Substitutions in a nanobody against a Blastococcus ANTAR domain protein

The target is an ANTAR domain-containing protein from Blastococcus, possibly one domain of it: MVDPTGASEDEVAQLRRELGMVTRQAAHLERALASNRRIGVAVGIVMERHKVTADDAFGVLVKLSMERNEKLRDVAERIVGTGELPRPG

The starting nanobody, numbered sequentially rather than by an antibody scheme, is: QVKLEESGGGLVQAGRSLRLSCAASEHDFIDYALGWFRQAPGKERESVAVITDGGDFTSYADSVKGRFTISRDNAKKTLYLQMNSLKPEDTAVYYCAAANVYLDDGPSWGQGTQVTVSS

This is the structural model for those sequences.
Amino acid sequence: MVDPTGASEDEVAQLRRELGMVTRQAAHLERALASNRRIGVAVGIVMERHKVTADDAFGVLVKLSMERNEKLRDVAERIVGTGELPRPG
Amino acid sequence: QVKLEESGGGLVQAGRSLRLSCAASEHDFIDYALGWFRQAPGKERESVAVITDGGDFTSYADSVKGRFTISRDNAKKTLYLQMNSLKPEDTAVYYCAAANVYLDDGPSWGQGTQVTVSS
């Protein structure tokens, strides 16, 4: 374990920047948790319907969001509410 | 509101390659899923490639699989599309798109860059 007692002002500044990034990342995850419950359910529906991994299913939701020019949350909510995937065409 | 700017388009012979770039304005670029779309004259805009915010998933239209590669550089806030083995049917205006996966924003779009592939 590195002894932190040797930290300089430059090292403190670097650690503060790193802490800021981690804190921002944590805040993003907390906000995402509230909306991502619906996205997570939608991912599960896509995984089952198409027999794909979670990462692939998330990519499908992202693709649909862009294709339809709709928010990702709205695409997910429609899938969860209907149980059906929109099909091209 | 993220601002997107495409570059790298042009006229190229069939069988050759181009690399498109899309520069983004937002410091939270890492939170965006990104994509390339294209629109040929008289046709609807179609998905070409999509990459998730983590970069761990990519998706391609069947017509470009094996020839095109999407990638992102989060440090440079830039999305790329490497287009190899170009065909005349790849001729279109190419748009980049970005969607914040955590926020209540719809997708944002660039102005487009023309790619023309000659025989």
């Amino acid at each position: 374990m590195v002894d932190p007692t040797g930290a300089s002002e430059d090292e403190v500044a670097q650690l503060r920047r790193e802490l800021g990034m981690v804190t921002r990342q944590a805040a993003h995850l907390e906000r995402a948790l509230a909306s991502n419950r619906r996205i997570g359910v939608a991912v599960g529906i896509v995984m089952e319907r198409h027999k794909v991994t979670a990462d692939d299913a998330f990519g499908v939701l992202v693709k649909l969001s862009m294709e339809r020019n709709e928010k990702l949350r709205d695409v997910a909510e429609r899938i969860v509410g209907t149980g059906e995937l929109p099909r091209p065409g | 509101q993220v601002k997107l700017e495409e570059s790298g388009g042009g006229l190229v012979q069939a069988g050759r390659s181009l690399r498109l770039s899309c520069a983004a304005s937002e410091h939270d670029f890492i939170d965006y899923a990104l994509g390339w779309f294209r629109q040929a004259p008289g046709k609807e805009r179609e998905s070409v490639a999509v990459i998730t915010d983590g970069g761990d998933f990519t998706s391609y239209a069947d017509s470009v699989k094996g020839r095109f590669t999407i990638s992102r550089d989060n440090a440079k806030k830039t999305l790329y599309l490497q287009m190899n083995s170009l065909k005349p049917e790849d001729t279109a205006v190419y748009y980049c798109a970005a969607a914040n996966v955590y926020l209540d924003d719809g997708p944002s779009w660039g102005q487009g860059t023309q790619v023309t592939v000659s025989s």

All structures and outcomes here are computed, not measured.

Round 1 applies A33G+G35F+F57R+D104T to the starting nanobody. Binder A33 rests on target V62, G35 grazes target M66, F57 lies against target D55, D56 and G59, and D104 forms salt bridges with target K71 and R73. Predicted binding is weaker, and the starting design remains the current lead. No reliable pose emerges, so the loss cannot be assigned to any one substitution.

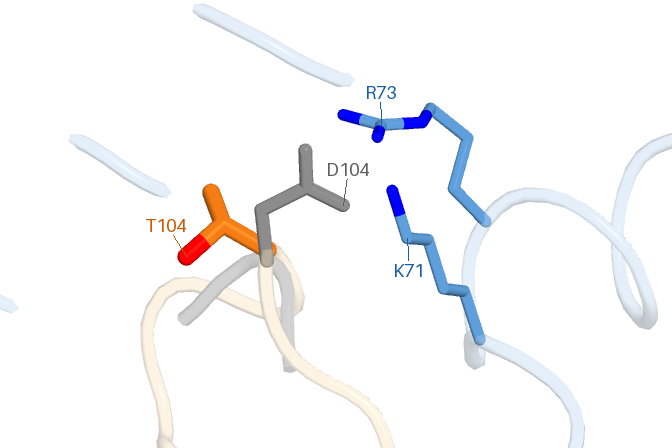
D104T near target K71 and R73, with the old side chain in gray, the new one in orange and target residues in blue. The close-ups each come from a single predicted structure, whose polar contacts are dashed; the discussion ignores those that don't recur across predictions.

Round 2 tests V50L in CDR2, where the valine contacts target V62 and K63. Predicted affinity is essentially unchanged, and V50 stays. Leucine keeps the K63 contact but loses V62, so its extra carbon appears to add no useful packing.

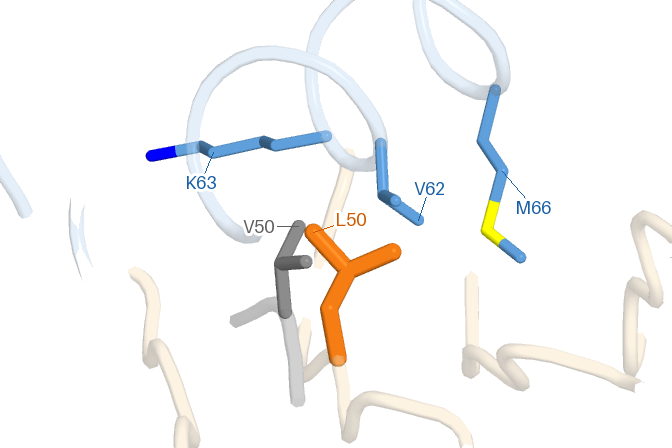
V50L beside target V62, K63 and M66.

Round 3 combines L34Y+A97K+D104V+P107A. Binder L34 and A97 only brush target M66, D104 pairs with target K71 and R73, and P107 sits against target M66, N69 and E70. The variant ranks about level with the current lead and is not kept. The pose shifts, and binder K97 lies along M66, hydrogen bonding to its backbone and to N69. V104 loses the salt bridges, A107 retains only a slight contact with N69, and Y34 remains marginal. The lysine's new contacts may offset these losses.

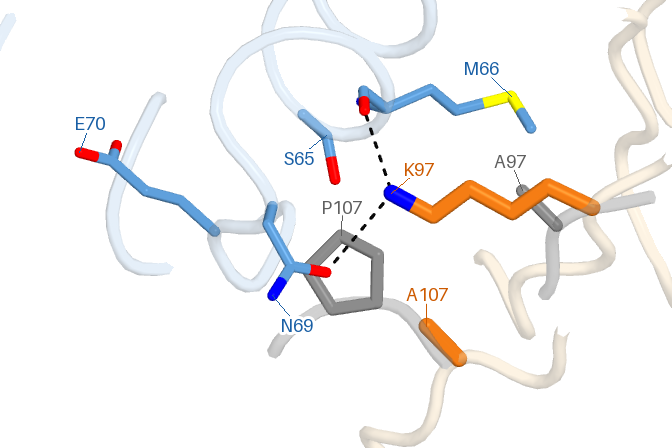
P107A and A97K with target S65, M66, N69 and E70.

Round 4 introduces G54N at a CDR2 position with no steady target contact. Predicted affinity is higher, and the variant becomes the current lead. The asparagine makes no steady contact either. Elsewhere, binder D104 gains contact with target L72 and hydrogen bonds to the backbone of L72 and R73, while P107 loses target E70. The effect may be indirect, but the local contacts do not explain it.

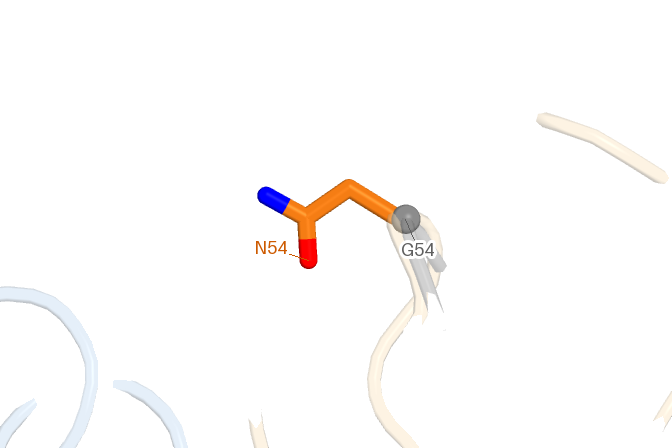
G54N, with the old binder laid onto the new pose and no target residue close enough to be drawn.

Round 5 makes A33K+F57L+Y102L+P107S. In the current lead, A33 contacts target V62, F57 covers target D56 and G59, Y102 grazes target A32, and P107 meets target N69. Computed binding goes down sharply, and the set is discarded. The variant has no dependable pose. A long, charged lysine could fit poorly against V62, although it is not tested alone.

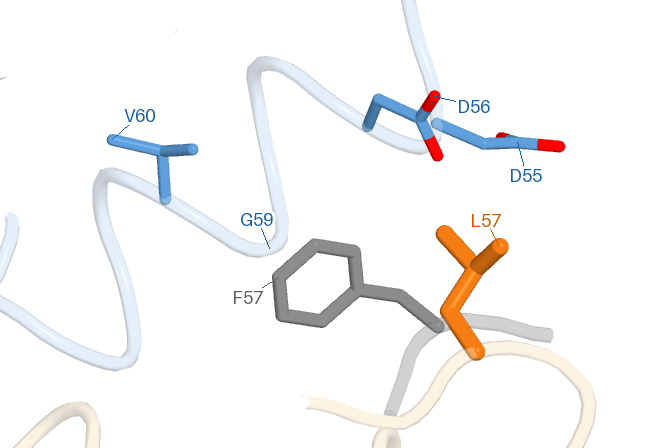
F57L near target D55, D56, G59 and V60, with the variant laid onto the earlier design's pose.

Round 6 tests F57Y, adding a hydroxyl to the ring that lies on target D56 and G59. Predicted binding holds steady, and the current lead is unchanged. Tyrosine preserves both contacts and adds a hydrogen bond to the backbone of target G89. That bond may gain little because G89 is the last residue of the chain and probably mobile.

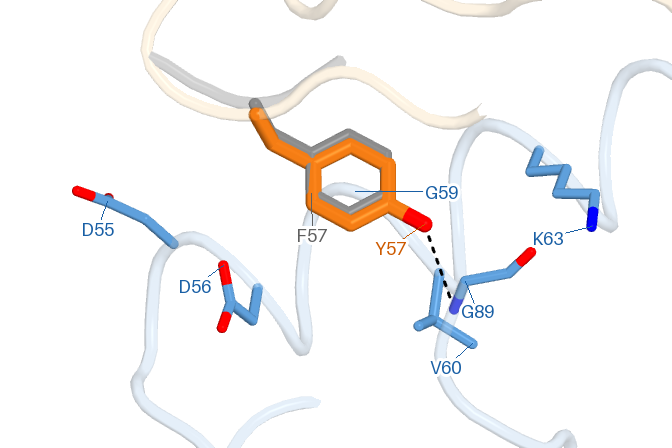
F57Y with target D55, D56, G59, V60, K63 and G89.

Round 7 combines A33P+D104M+D105T+P107A. Binder A33 touches target V62, D104 contacts target K71 and bonds to the backbone of L72 and R73, D105 skims K71, and P107 rests on target N69. The variant ranks far worse and is dropped. Its placement on the target is uncertain. Removing two acids near K71 and R73 could contribute, as could a proline distorting the strand that follows CDR1. Losing D104 is not a full explanation, since round 3 tolerates it.

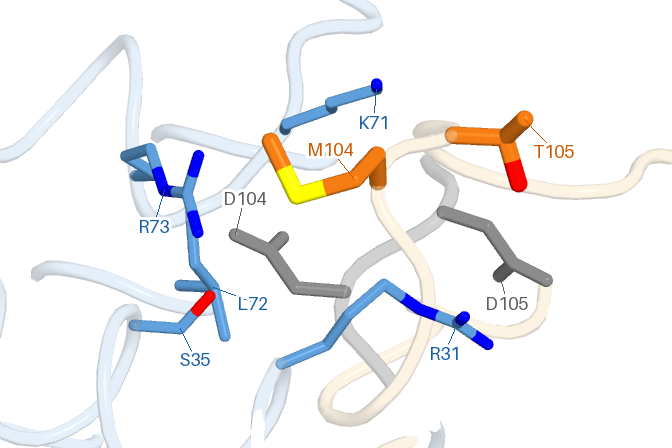
D104M and D105T near target K71, L72 and R73, with the variant laid onto the earlier design's pose.

Round 8 makes D56N in CDR2, where the binder's aspartate lies close to the like charge of target D55. This is predicted to improve binding, and it joins G54N in the current lead. Binder N56 sits against D55 and hydrogen bonds to it. The amide is nearly the same size as the acid, so the likely benefit is the exchange of repulsion for a hydrogen bond with little change in shape.

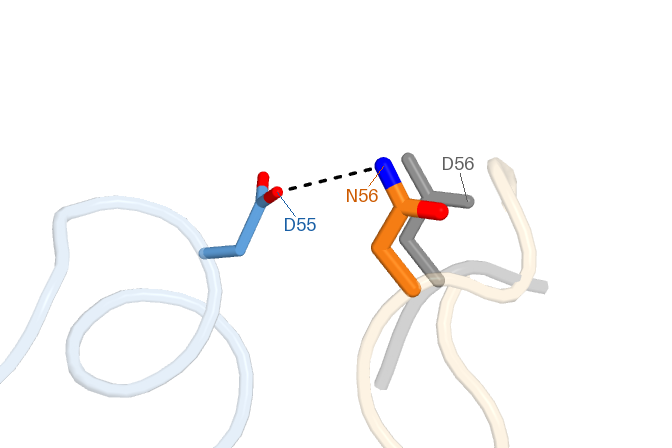
D56N next to target D55.

Round 9 tests T52E, replacing a threonine that lightly touches target F58 and G59. Predicted affinity is much lower, so T52 stays. Glutamate presses against both residues and bonds to the G59 backbone, but brings a negative charge near target D55. Binder V101 also loses target L72, and D104 loses a backbone hydrogen bond to target R73. The longer side chain may unsettle the fit, with repulsion adding to the cost.

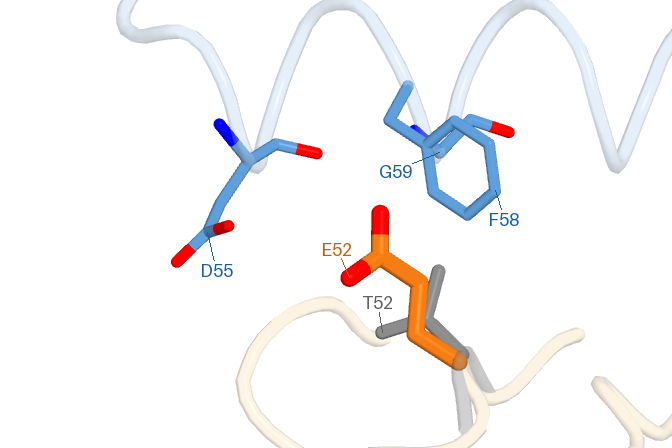
T52E with target D55, F58 and G59.

Round 10 isolates Y102L in CDR3, where the tyrosine now only grazes target N36. Computed binding hardly moves, and the substitution is not adopted. Leucine makes a similarly faint contact with target A32, while binder F57 picks up target V60 and G89. The ring at 102 appears dispensable, which suggests that Y102L is not the main cause of the loss in round 5.

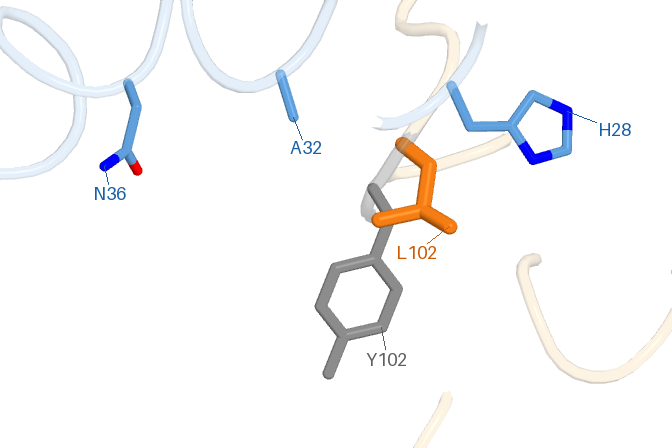
Y102L near target H28, A32 and N36.

Round 11 makes L103Q at a residue whose backbone hydrogen bonds to target R73. The variant ranks about the same, and the current lead keeps leucine. Glutamine has no steady target contact, so neither that bond nor the hydrophobic side chain seems to contribute much.

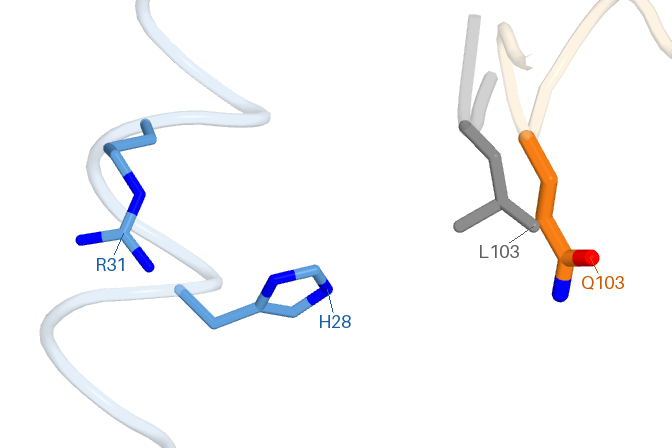
L103Q near target H28 and R31.

Round 12 combines F57Y+A99V+N100H+D105E. Binder F57 lies on target D56 and G59, A99 brushes target M66, N100 has no steady contact, and D105 skims target K71. Predicted binding is stronger, and all four substitutions enter the current lead. V99 now nestles against target M66 and L72, Y57 keeps the ring's contacts, and H100 and E105 only graze L72 and K71, respectively. Binder A97 and W109 gain contact with M66, and D104 forms a salt bridge with K71 while losing its bond to L72. Binder V101 also loses L72, and S47 loses target E67. Fuller hydrophobic packing around M66 is a plausible reason, and F57Y alone is neutral in round 6, but no variant isolates A99V.

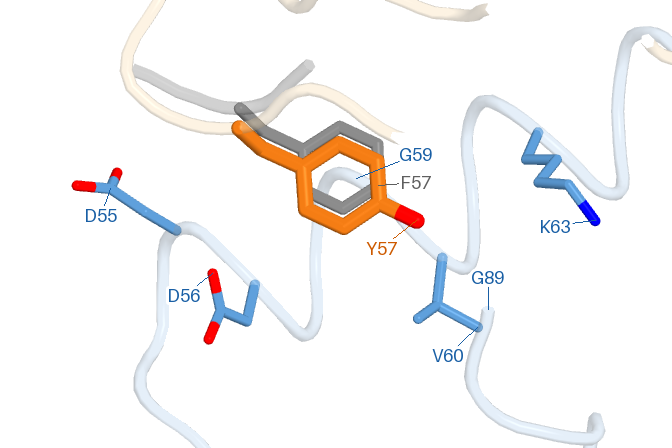
F57Y with target D55, D56, G59, V60, K63 and G89.

Round 13 tests T52N, again replacing the threonine that lightly touches target F58 and G59. Computed binding goes down, and T52 is retained. Asparagine contacts F58 and hydrogen bonds to the backbone of target D55. Since a neutral replacement also ranks worse, charge is unlikely to be the whole problem at this position. The compact, branched threonine may simply fit better than side chains that reach farther.

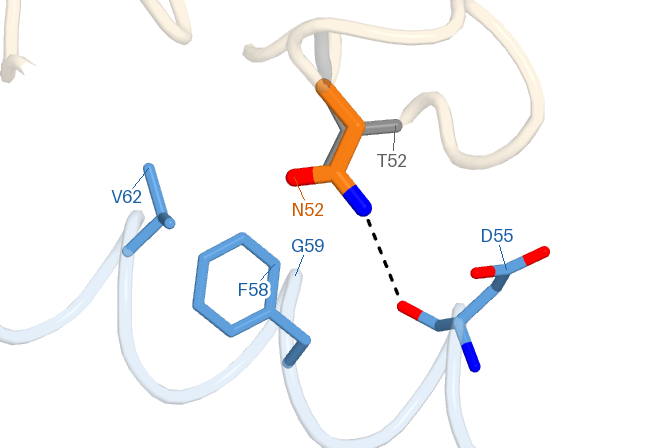
T52N with target D55, F58, G59 and V62.

Round 14 applies G35A+Y102P+E105W+P107R. Binder G35 grazes target M66, Y102 brushes target A32 and N36, E105 skims target K71, and P107 rests on target N69 and E70. The set is predicted to impair binding and is not kept. A35 meets M66 and R107 contacts and hydrogen bonds to M66 and N69, but P102 and W105 have no steady contacts. Binder S47 gains a bond to target E67 and T52 reaches target V62, while A33 loses V62, F37 loses E67 and A97 loses M66. The new contacts may displace better ones, and moving a proline within CDR3 could reshape the loop.

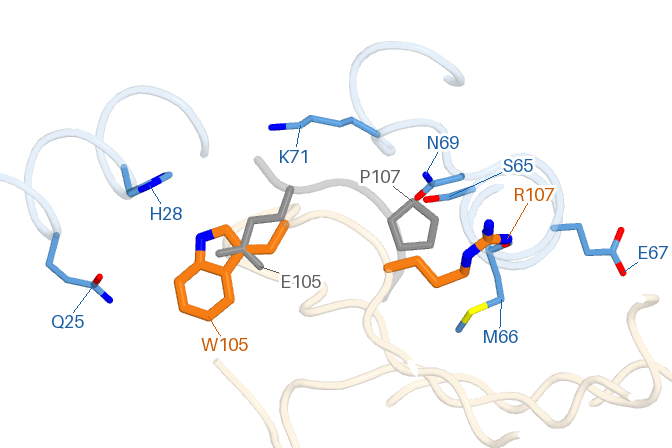
P107R and E105W near target M66, E67, N69 and K71.

Round 15 combines L34G+G35Y+A97D+V101A. Binder L34 and G35 lie at the edge of target M66, A97 sits against it, and V101 contacts target F58. Predicted binding is far weaker, and the current lead stands. No trustworthy pose is obtained. Possible causes include a charge and a bulky ring beside M66, less coverage of F58, and the loss of a leucine that usually supports the nanobody core.

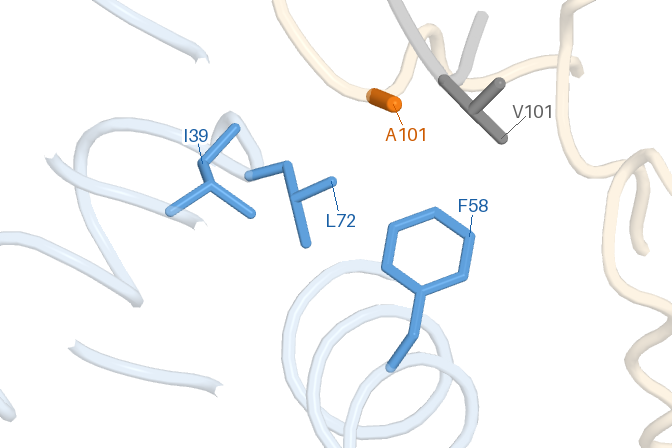
V101A near target I39, F58 and L72.

Round 16 tests A33S, where the alanine contacts target V62. Predicted affinity is about the same, and alanine is kept. Serine preserves the contact, probably because it is similarly small.

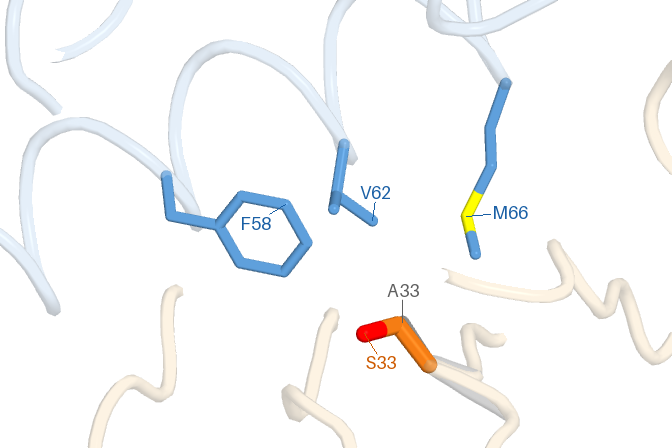
A33S with target F58, V62 and M66.

The best design carries G54N+D56N+F57Y+A99V+N100H+D105E and ranks far better than the start. Its modelled interface is moderately confident, and in it both N54 and N56 hydrogen bond to target D55. Its sequence is: QVKLEESGGGLVQAGRSLRLSCAASEHDFIDYALGWFRQAPGKERESVAVITDNGNYTSYADSVKGRFTISRDNAKKTLYLQMNSLKPEDTAVYYCAAVHVYLDEGPSWGQGTQVTVSS

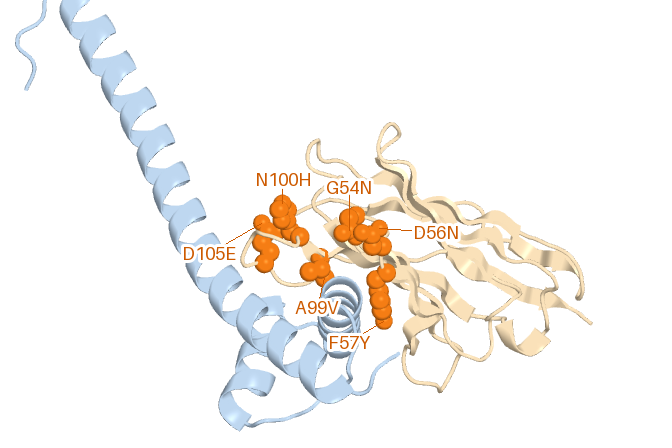
The final complex, with the target in pale blue, the binder in pale orange and side chains that differ from the start as orange spheres.

Against this target, the predictions favor nonpolar coverage of F58, V62, M66 and L72, with suitable polar groups around that patch. Binder F37, A97, V99 and W109 surround target M66, V99 also reaches L72, and V101 covers F58. Alanine or serine suits binder position 33 against V62, valine or leucine suits 50 against K63, and an aromatic ring suits 57 over target D56 and G59. Near target D55, the predictions favor asparagine at 54 and 56 and threonine at 52. Binder D104 complements target K71 and R73, although it is not shown to be essential, and P107 and W109 meet target N69. The side chains at 102 and 103 appear to matter little.

The clearest things to avoid are acidic residues facing target D55 and farther-reaching polar side chains at binder position 52. Aromatic rings at 35, and glycine, lysine or proline at 33, are also suspect, but they occur only in combined substitutions. An added hydrogen bond does not by itself raise predicted affinity, and it helps most clearly where it replaces a repulsion.